# Side chains at an antibody interface with an OmpR/PhoB-type protein

A proline at the start of a helix marks this site on the target, an OmpR/PhoB-type domain-containing protein from Mesorhizobium. The binder is an antibody Fv. All structures and binding outcomes here come from computation, and none has been measured.

Target: MTCPCCNQPVTAPMLADLIGDRSIGGLDAAVLSAVWRGKGMAVATERLFDAMYADDPDGGPSPTRMYKYLRRSVTRLEGLLDGTGWAVVAAGRRHSGYRLTMHRQEIDLAHNG

Starting design: VH: QVQLVQSGAEVKKPGASVKVSCKAFGYISTSDAIHWVRQAPGQGLEWVGWIMIGIGRTKYAQKFQGRVTMTRDTSISTAYMELSRLRSDDTAVYYCARETPPLEPDALPVWGQGTMVTVSS VL: DIQMTQSPSSVSASVGDRVTIACRASQDISDALNWYQQRPGKAPQLLIYAASRLHSGVPSRFSGSGSGTDFTLTINSLQPEDFATYYCQQDYGARYTFGGGTKLEIK

Binder residues carry a VH or VL label, and unlabelled residues belong to the target. Numbering is sequential along each chain. Each mutant is built on the running best, initially the starting design.

## 1. VH R57I

Could VH R57I weaken the interaction with the target?

Result: Yes, it is predicted to. VH Arg57 in CDR-H2 forms a salt bridge with Asp50 and hydrogen bonds to the Gly59 backbone. An isoleucine side chain can do neither, and the mutant cannot be placed reliably on the target.

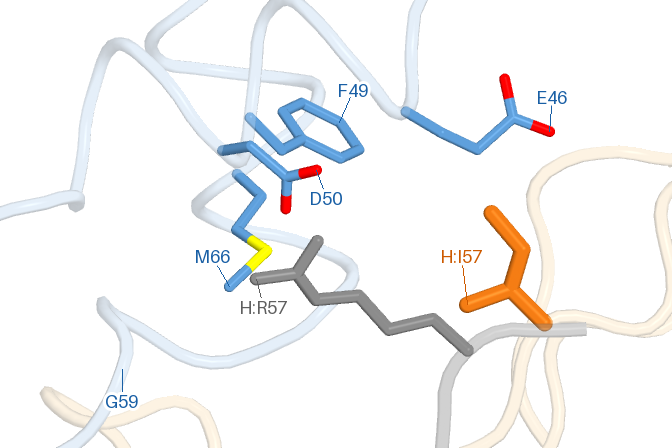
VH R57I near target Asp50 and Gly59, with the old side chain gray, the new one orange and target residues blue. Each close-up shows one of several predicted models, with close polar atoms joined by dashes; the text follows the consensus of the predictions, so the two can differ.

## 2. VH D106G

Is VH D106G favourable or unfavourable for binding?

Result: Favourable in the prediction, and it becomes the running best. VH Asp106 in CDR-H3 lies against Arg65 and pairs with its charge, whereas glycine only grazes Thr64. These contacts do not explain the gain, though glycine may let the loop settle more easily.

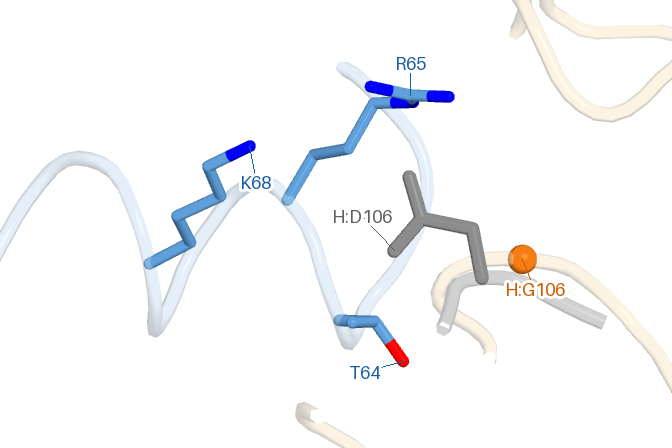
VH D106G beside target Thr64, Arg65 and Lys68.

## 3. VH I55V

Does VH I55V bind less well than the running best?

Result: No, about as well in the model, and it is not kept. Shortening this CDR-H2 side chain trades Phe49 for Thr45 while retaining Glu46. VH Arg57 also gains a hydrogen bond to the Glu46 backbone, so the changes may balance.

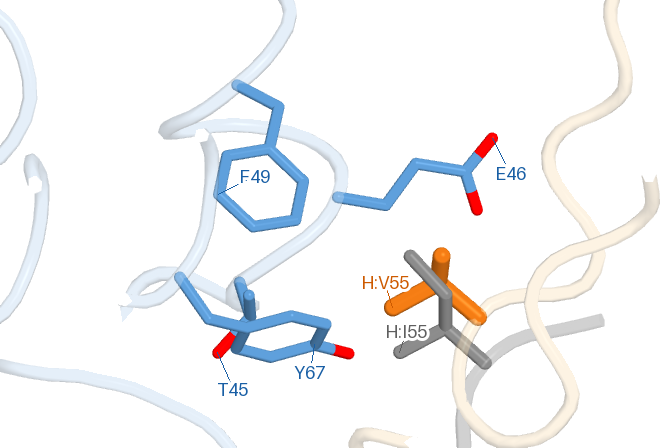
VH I55V with target Thr45, Glu46 and Phe49.

## 4. VL A94Y

Which binds more strongly, VL A94Y or the running best?

Result: Neither; they are predicted to be equivalent, so alanine stays. VL Ala94 in CDR-L3 skims Asp58, Gly60 and Pro61. Tyrosine rests against Asp58 and Gly59, and its backbone hydrogen bonds to that of Gly60, without evident benefit.

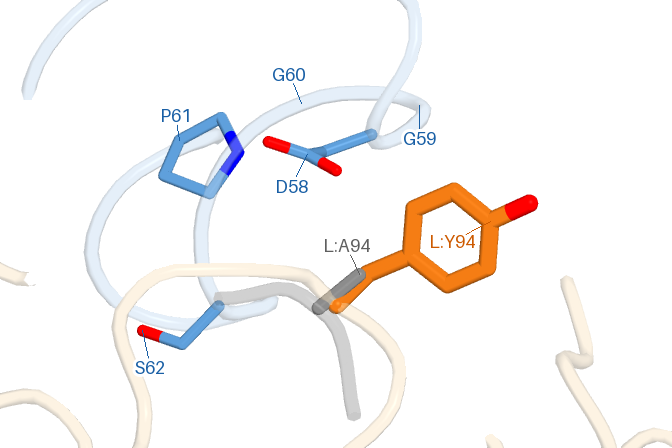
VL A94Y along the target loop from Asp58 to Ser62.

## 5. VH S31E

Would VH S31E make a stronger or weaker binder?

Result: Stronger, as computed, and the edit is carried forward. Like serine, glutamate at this CDR-H1 position sits against Tyr67, but its longer, negative side chain also forms a salt bridge with Arg71, the likely source of the gain. The VH Gly106 backbone adds a hydrogen bond to Thr64.

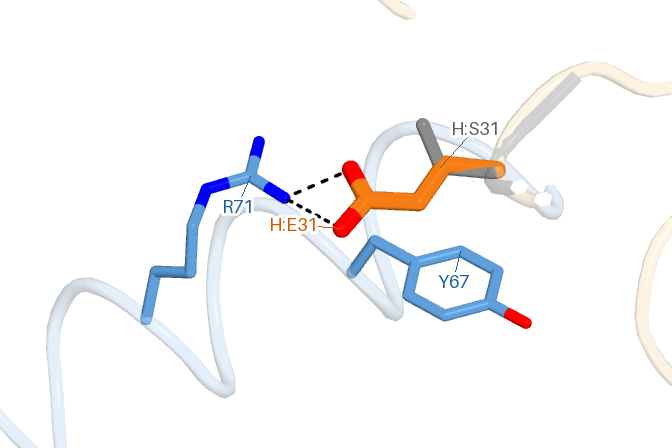
VH S31E with target Tyr67 and Arg71.

## 6. VH T30F

What is the effect of VH T30F on binding?

Result: Neutral, by prediction, and it is set aside. VH Thr30 in CDR-H1 only brushes Tyr67. Phenylalanine also reaches target Arg94 and His95, but so lightly that its ring probably stays largely exposed.

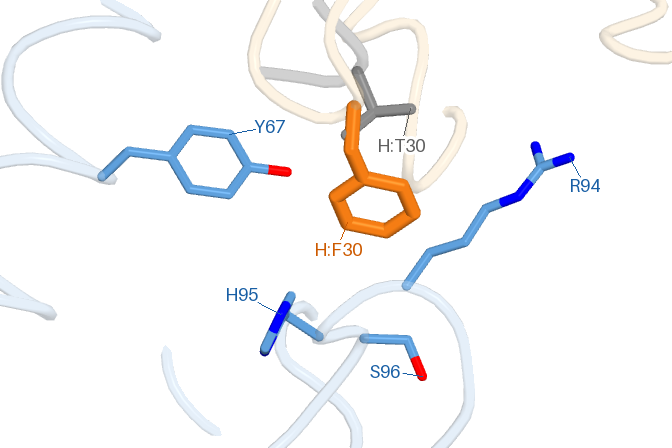
VH T30F near target Tyr67, Arg94 and His95.

## 7. VL Y96H

Could VL Y96H weaken the interaction?

Result: Unlikely; binding is expected to stay similar, and tyrosine remains. VL Tyr96 in CDR-L3 leans on Ser62, which the smaller histidine scarcely reaches. VH Arg57 picks up contact with Met66, possibly offsetting that loss.

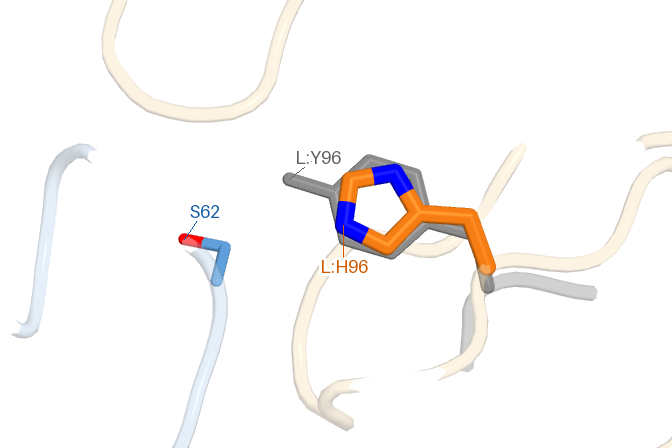
VL Y96H beside target Ser62.

## 8. VH A33W

Is VH A33W favourable or unfavourable for binding?

Result: Strongly unfavourable in the model. VH Ala33 in CDR-H1 fits its methyl group against Pro63. With tryptophan, no dependable binding arrangement emerges, which suggests there is too little room for a bulky ring.

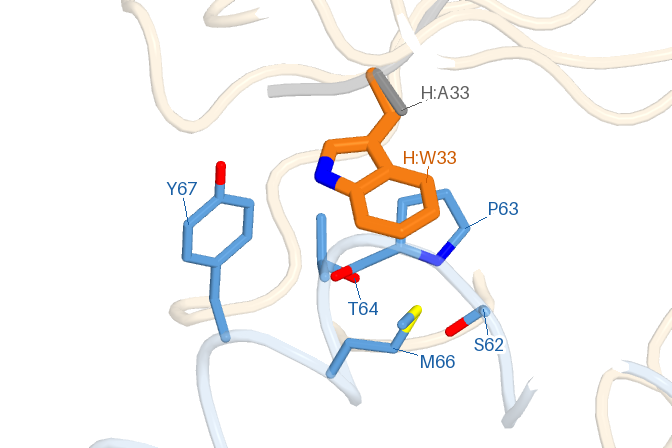
VH A33W laid onto the earlier design's pose, near target Pro63, Met66 and Tyr67.

## 9. VH P105T

Does VH P105T bind less well than the running best?

Result: No, it is predicted to bind better and becomes the running best. VH Pro105 in CDR-H3 contacts Thr64 and Lys68, with a backbone hydrogen bond to Arg65. Threonine's backbone bonds to Thr64 instead.

Elsewhere, VH Arg57 meets Met66 and the VL Asp91 backbone bonds to Arg65, while VH Glu99 loses its bond to Ser62, and VH Pro101 and VH Gly106 lose contacts with Thr64. This mixed exchange offers no clear explanation, although removing proline's ring may relax the loop.

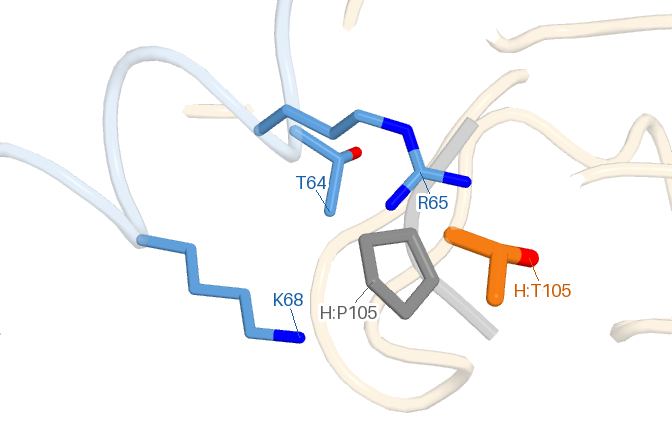
VH P105T with target Thr64, Arg65 and Lys68.

## 10. VH T30S

Which binds more strongly, VH T30S or the running best?

Result: Neither; their computed binding is alike, and threonine stays. Both side chains merely graze Tyr67, so the methyl group that serine lacks appears to contribute little.

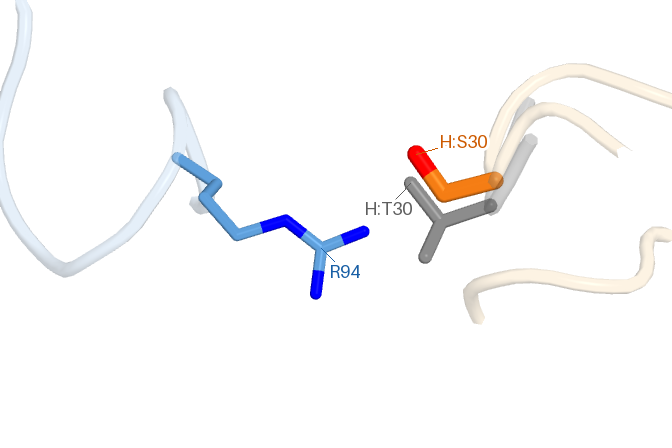
VH T30S near target Arg94.

## 11. VH T30L+T100Y

Would VH T30L+T100Y make a stronger or weaker binder?

Result: Neither; the prediction is comparable, and the pair is not kept. VH Leu30 hardly touches Tyr67, and VH Tyr100 in CDR-H3 hardly touches Thr64, just like the threonines they replace. The added bulk seems to find no surface to cover.

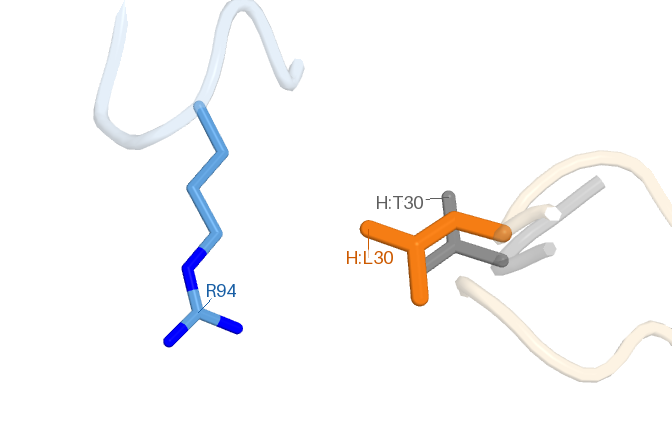
The VH T30L edit near target Arg94.

## 12. VL D91L

How does VL D91L affect binding?

Result: Negatively, in the model. VL Asp91 in CDR-L3 holds Arg65 through a salt bridge and a backbone hydrogen bond. Leucine instead lies against Thr64 and bonds through its backbone to Ser62, while VH Thr105 loses its bond to Thr64. Losing the charge pair is the likely cost.

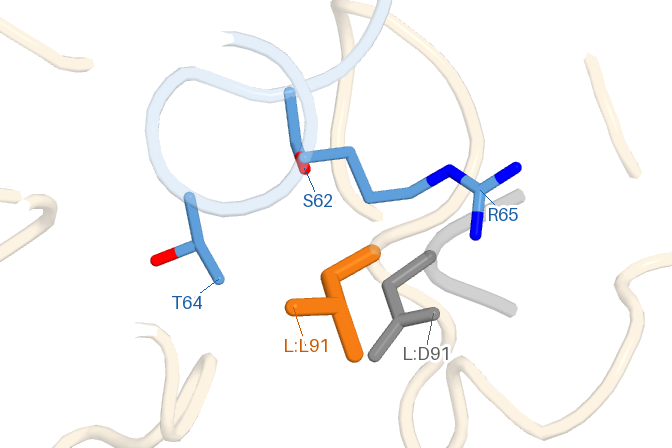
VL D91L with target Ser62, Thr64 and Arg65.

## 13. VH M52W

Could VH M52W weaken the interaction?

Result: Yes, weaker binding is predicted. VH Met52 in CDR-H2 nestles among Phe49, Pro63, Met66 and Tyr67, and so does tryptophan. Although VH Glu104 gains contact with Lys68, VH Arg57 parts from Met66 and VH Glu99 from Pro63. The rigid ring may displace neighbours that flexible methionine accommodates.

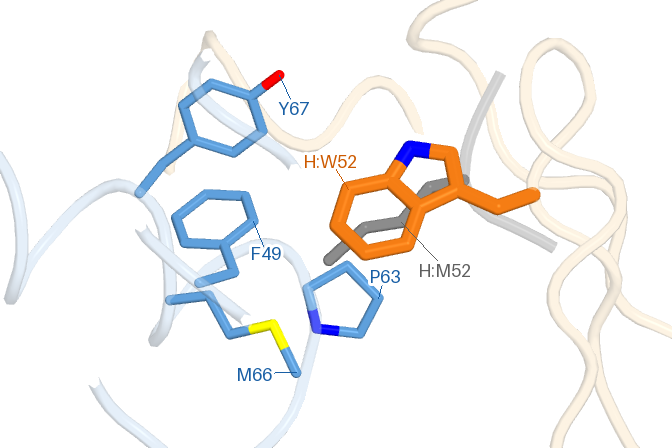
VH M52W among target Phe49, Pro63, Met66 and Tyr67.

## 14. VH M52W+T105Q

Is VH M52W+T105Q favourable or unfavourable for binding?

Result: Very unfavourable, as modelled. VH Trp52 keeps methionine's partners, and the same neighbouring contacts with Met66 and Pro63 are lost again. VH Gln105 replaces the backbone bond to Thr64 with one to Arg65, and also hydrogen bonds to Lys68.

New contacts from VH Trp50 to Ser62 and from VH Arg57 to Glu46, including a salt bridge, do not compensate. Since VH M52W alone costs less, glutamine probably adds to the penalty in this combination.

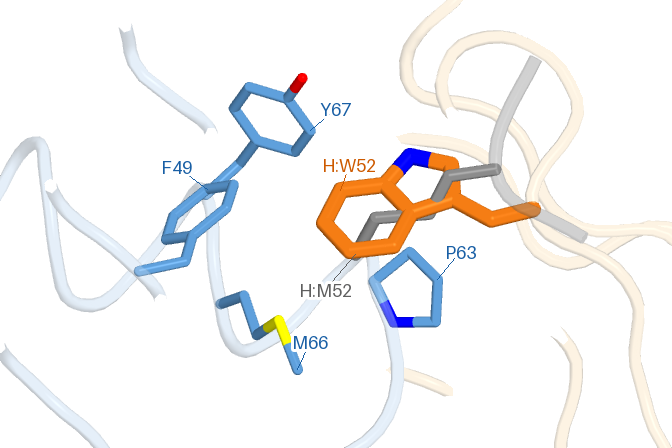
The VH M52W edit of the paired mutant, with target Phe49, Pro63, Met66 and Tyr67.

## 15. VH I55L+R57Y

Does VH I55L+R57Y bind less well than the running best?

Result: No, better binding is predicted, and both edits are carried forward. VH Leu55 keeps Phe49 and exchanges Glu46 for Thr45 and Tyr67. VH Tyr57 gives up arginine's salt bridge to Asp50 and contact with Met66, but lies across Glu46, Phe49 and Asp50 and hydrogen bonds to the last.

VH Trp50 gains Met66, VH Lys59 shifts its bond from the Asp58 backbone to that of Gly59, and VL Ala94 bonds backbone to backbone with Asp58. VH Glu99 loses packing against Thr64, and VL Arg95 its salt bridge to Asp58. Better coverage around Phe49 may explain the gain, but neither edit can be credited alone.

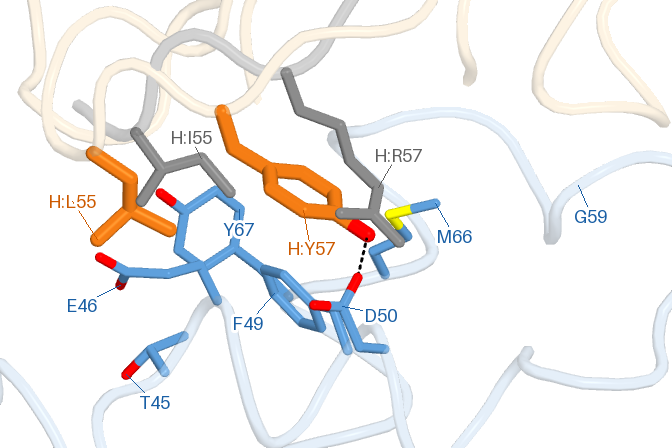
VH I55L+R57Y with target Thr45, Glu46, Phe49, Asp50 and Tyr67.

## 16. VH K59D

Which binds more strongly, VH K59D or the running best?

Result: The running best, by prediction. VH Lys59 in CDR-H2 donates a hydrogen bond to the Gly59 backbone, whereas the shorter aspartate scarcely reaches that residue. VH Tyr57 also loses packing against Asp50, and VL Arg95 its bond to the Pro57 backbone. A negative charge probably sits poorly near Asp50 and Asp58.

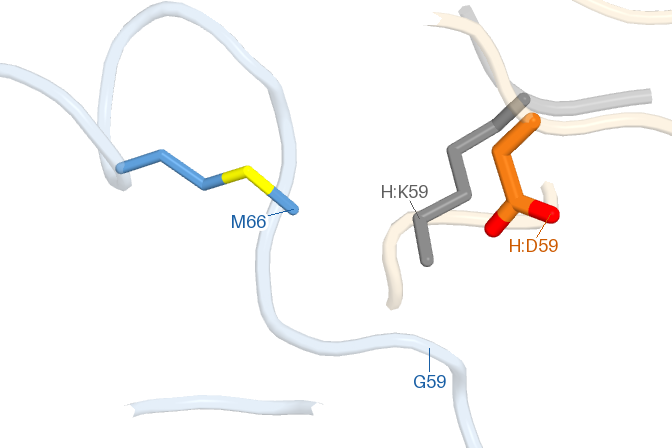
VH K59D near target Gly59 and Met66.

## 17. VL Y92W

Would VL Y92W make a stronger or weaker binder?

Result: Neither; modelled binding is comparable, so tyrosine stays. Either ring at this CDR-L3 position only skims Asp58, Gly60, Pro61, Ser62 and Arg65, so the larger one apparently adds no useful packing.

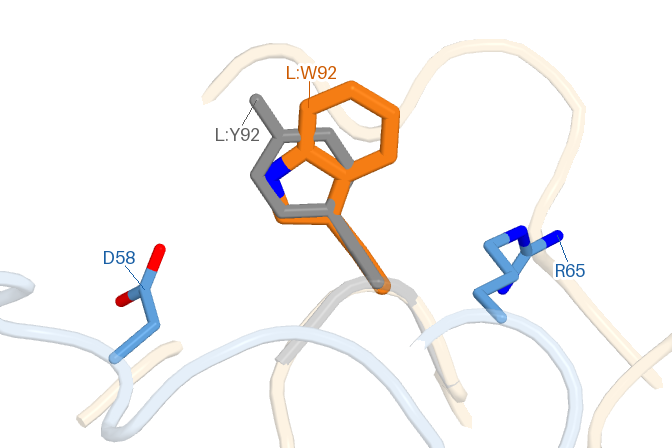
VL Y92W near target Asp58 and Arg65.

## What this target wants from a binder

The overall best is mutant 15, which carries VH S31E+I55L+R57Y+P105T+D106G with VL unchanged. It is predicted to bind far better than the start, with a confidently modelled interface.

Final design: VH: QVQLVQSGAEVKKPGASVKVSCKAFGYISTEDAIHWVRQAPGQGLEWVGWIMIGLGYTKYAQKFQGRVTMTRDTSISTAYMELSRLRSDDTAVYYCARETPPLETGALPVWGQGTMVTVSS VL: DIQMTQSPSSVSASVGDRVTIACRASQDISDALNWYQQRPGKAPQLLIYAASRLHSGVPSRFSGSGSGTDFTLTINSLQPEDFATYYCQQDYGARYTFGGGTKLEIK

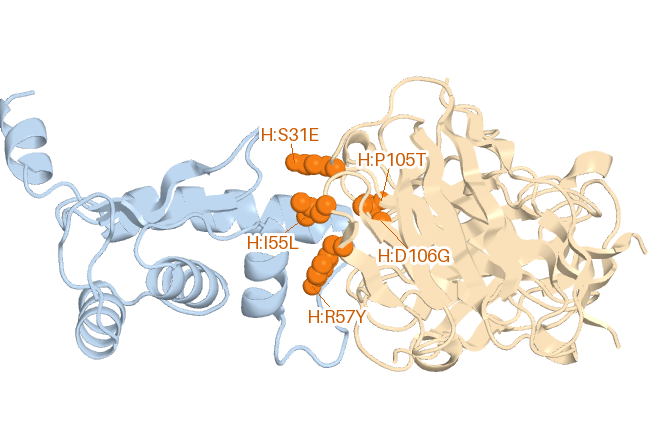
The final complex, with the target pale blue, the binder pale orange and side chains that differ from the start as orange spheres.

The predictions favour a close hydrophobic fit around Pro63, Phe49, Met66 and Tyr67, supplied by small VH Ala33, aromatic VH Trp50, flexible VH Met52 and aliphatic VH Leu55. VH position 57 appears to need a long side chain that can bond to Asp50, with tyrosine alongside VH Leu55 faring best.

Around that core, they favour matched polar partners: VH Glu31 for Arg71, VL Asp91 for Arg65 and VH Lys59 for the Gly59 backbone. VH Glu99 bonds to Thr64 but is untested. In CDR-H3, VH Thr105 and VH Gly106 are preferred, perhaps for loop shape.

The predictions argue against tryptophan at VH 33 or 52 (the latter especially with VH Gln105), isoleucine at VH 57, aspartate at VH 59 and leucine at VL 91. Extra bulk at VH 30 and 100 or VL 92 and 94 brings no predicted gain.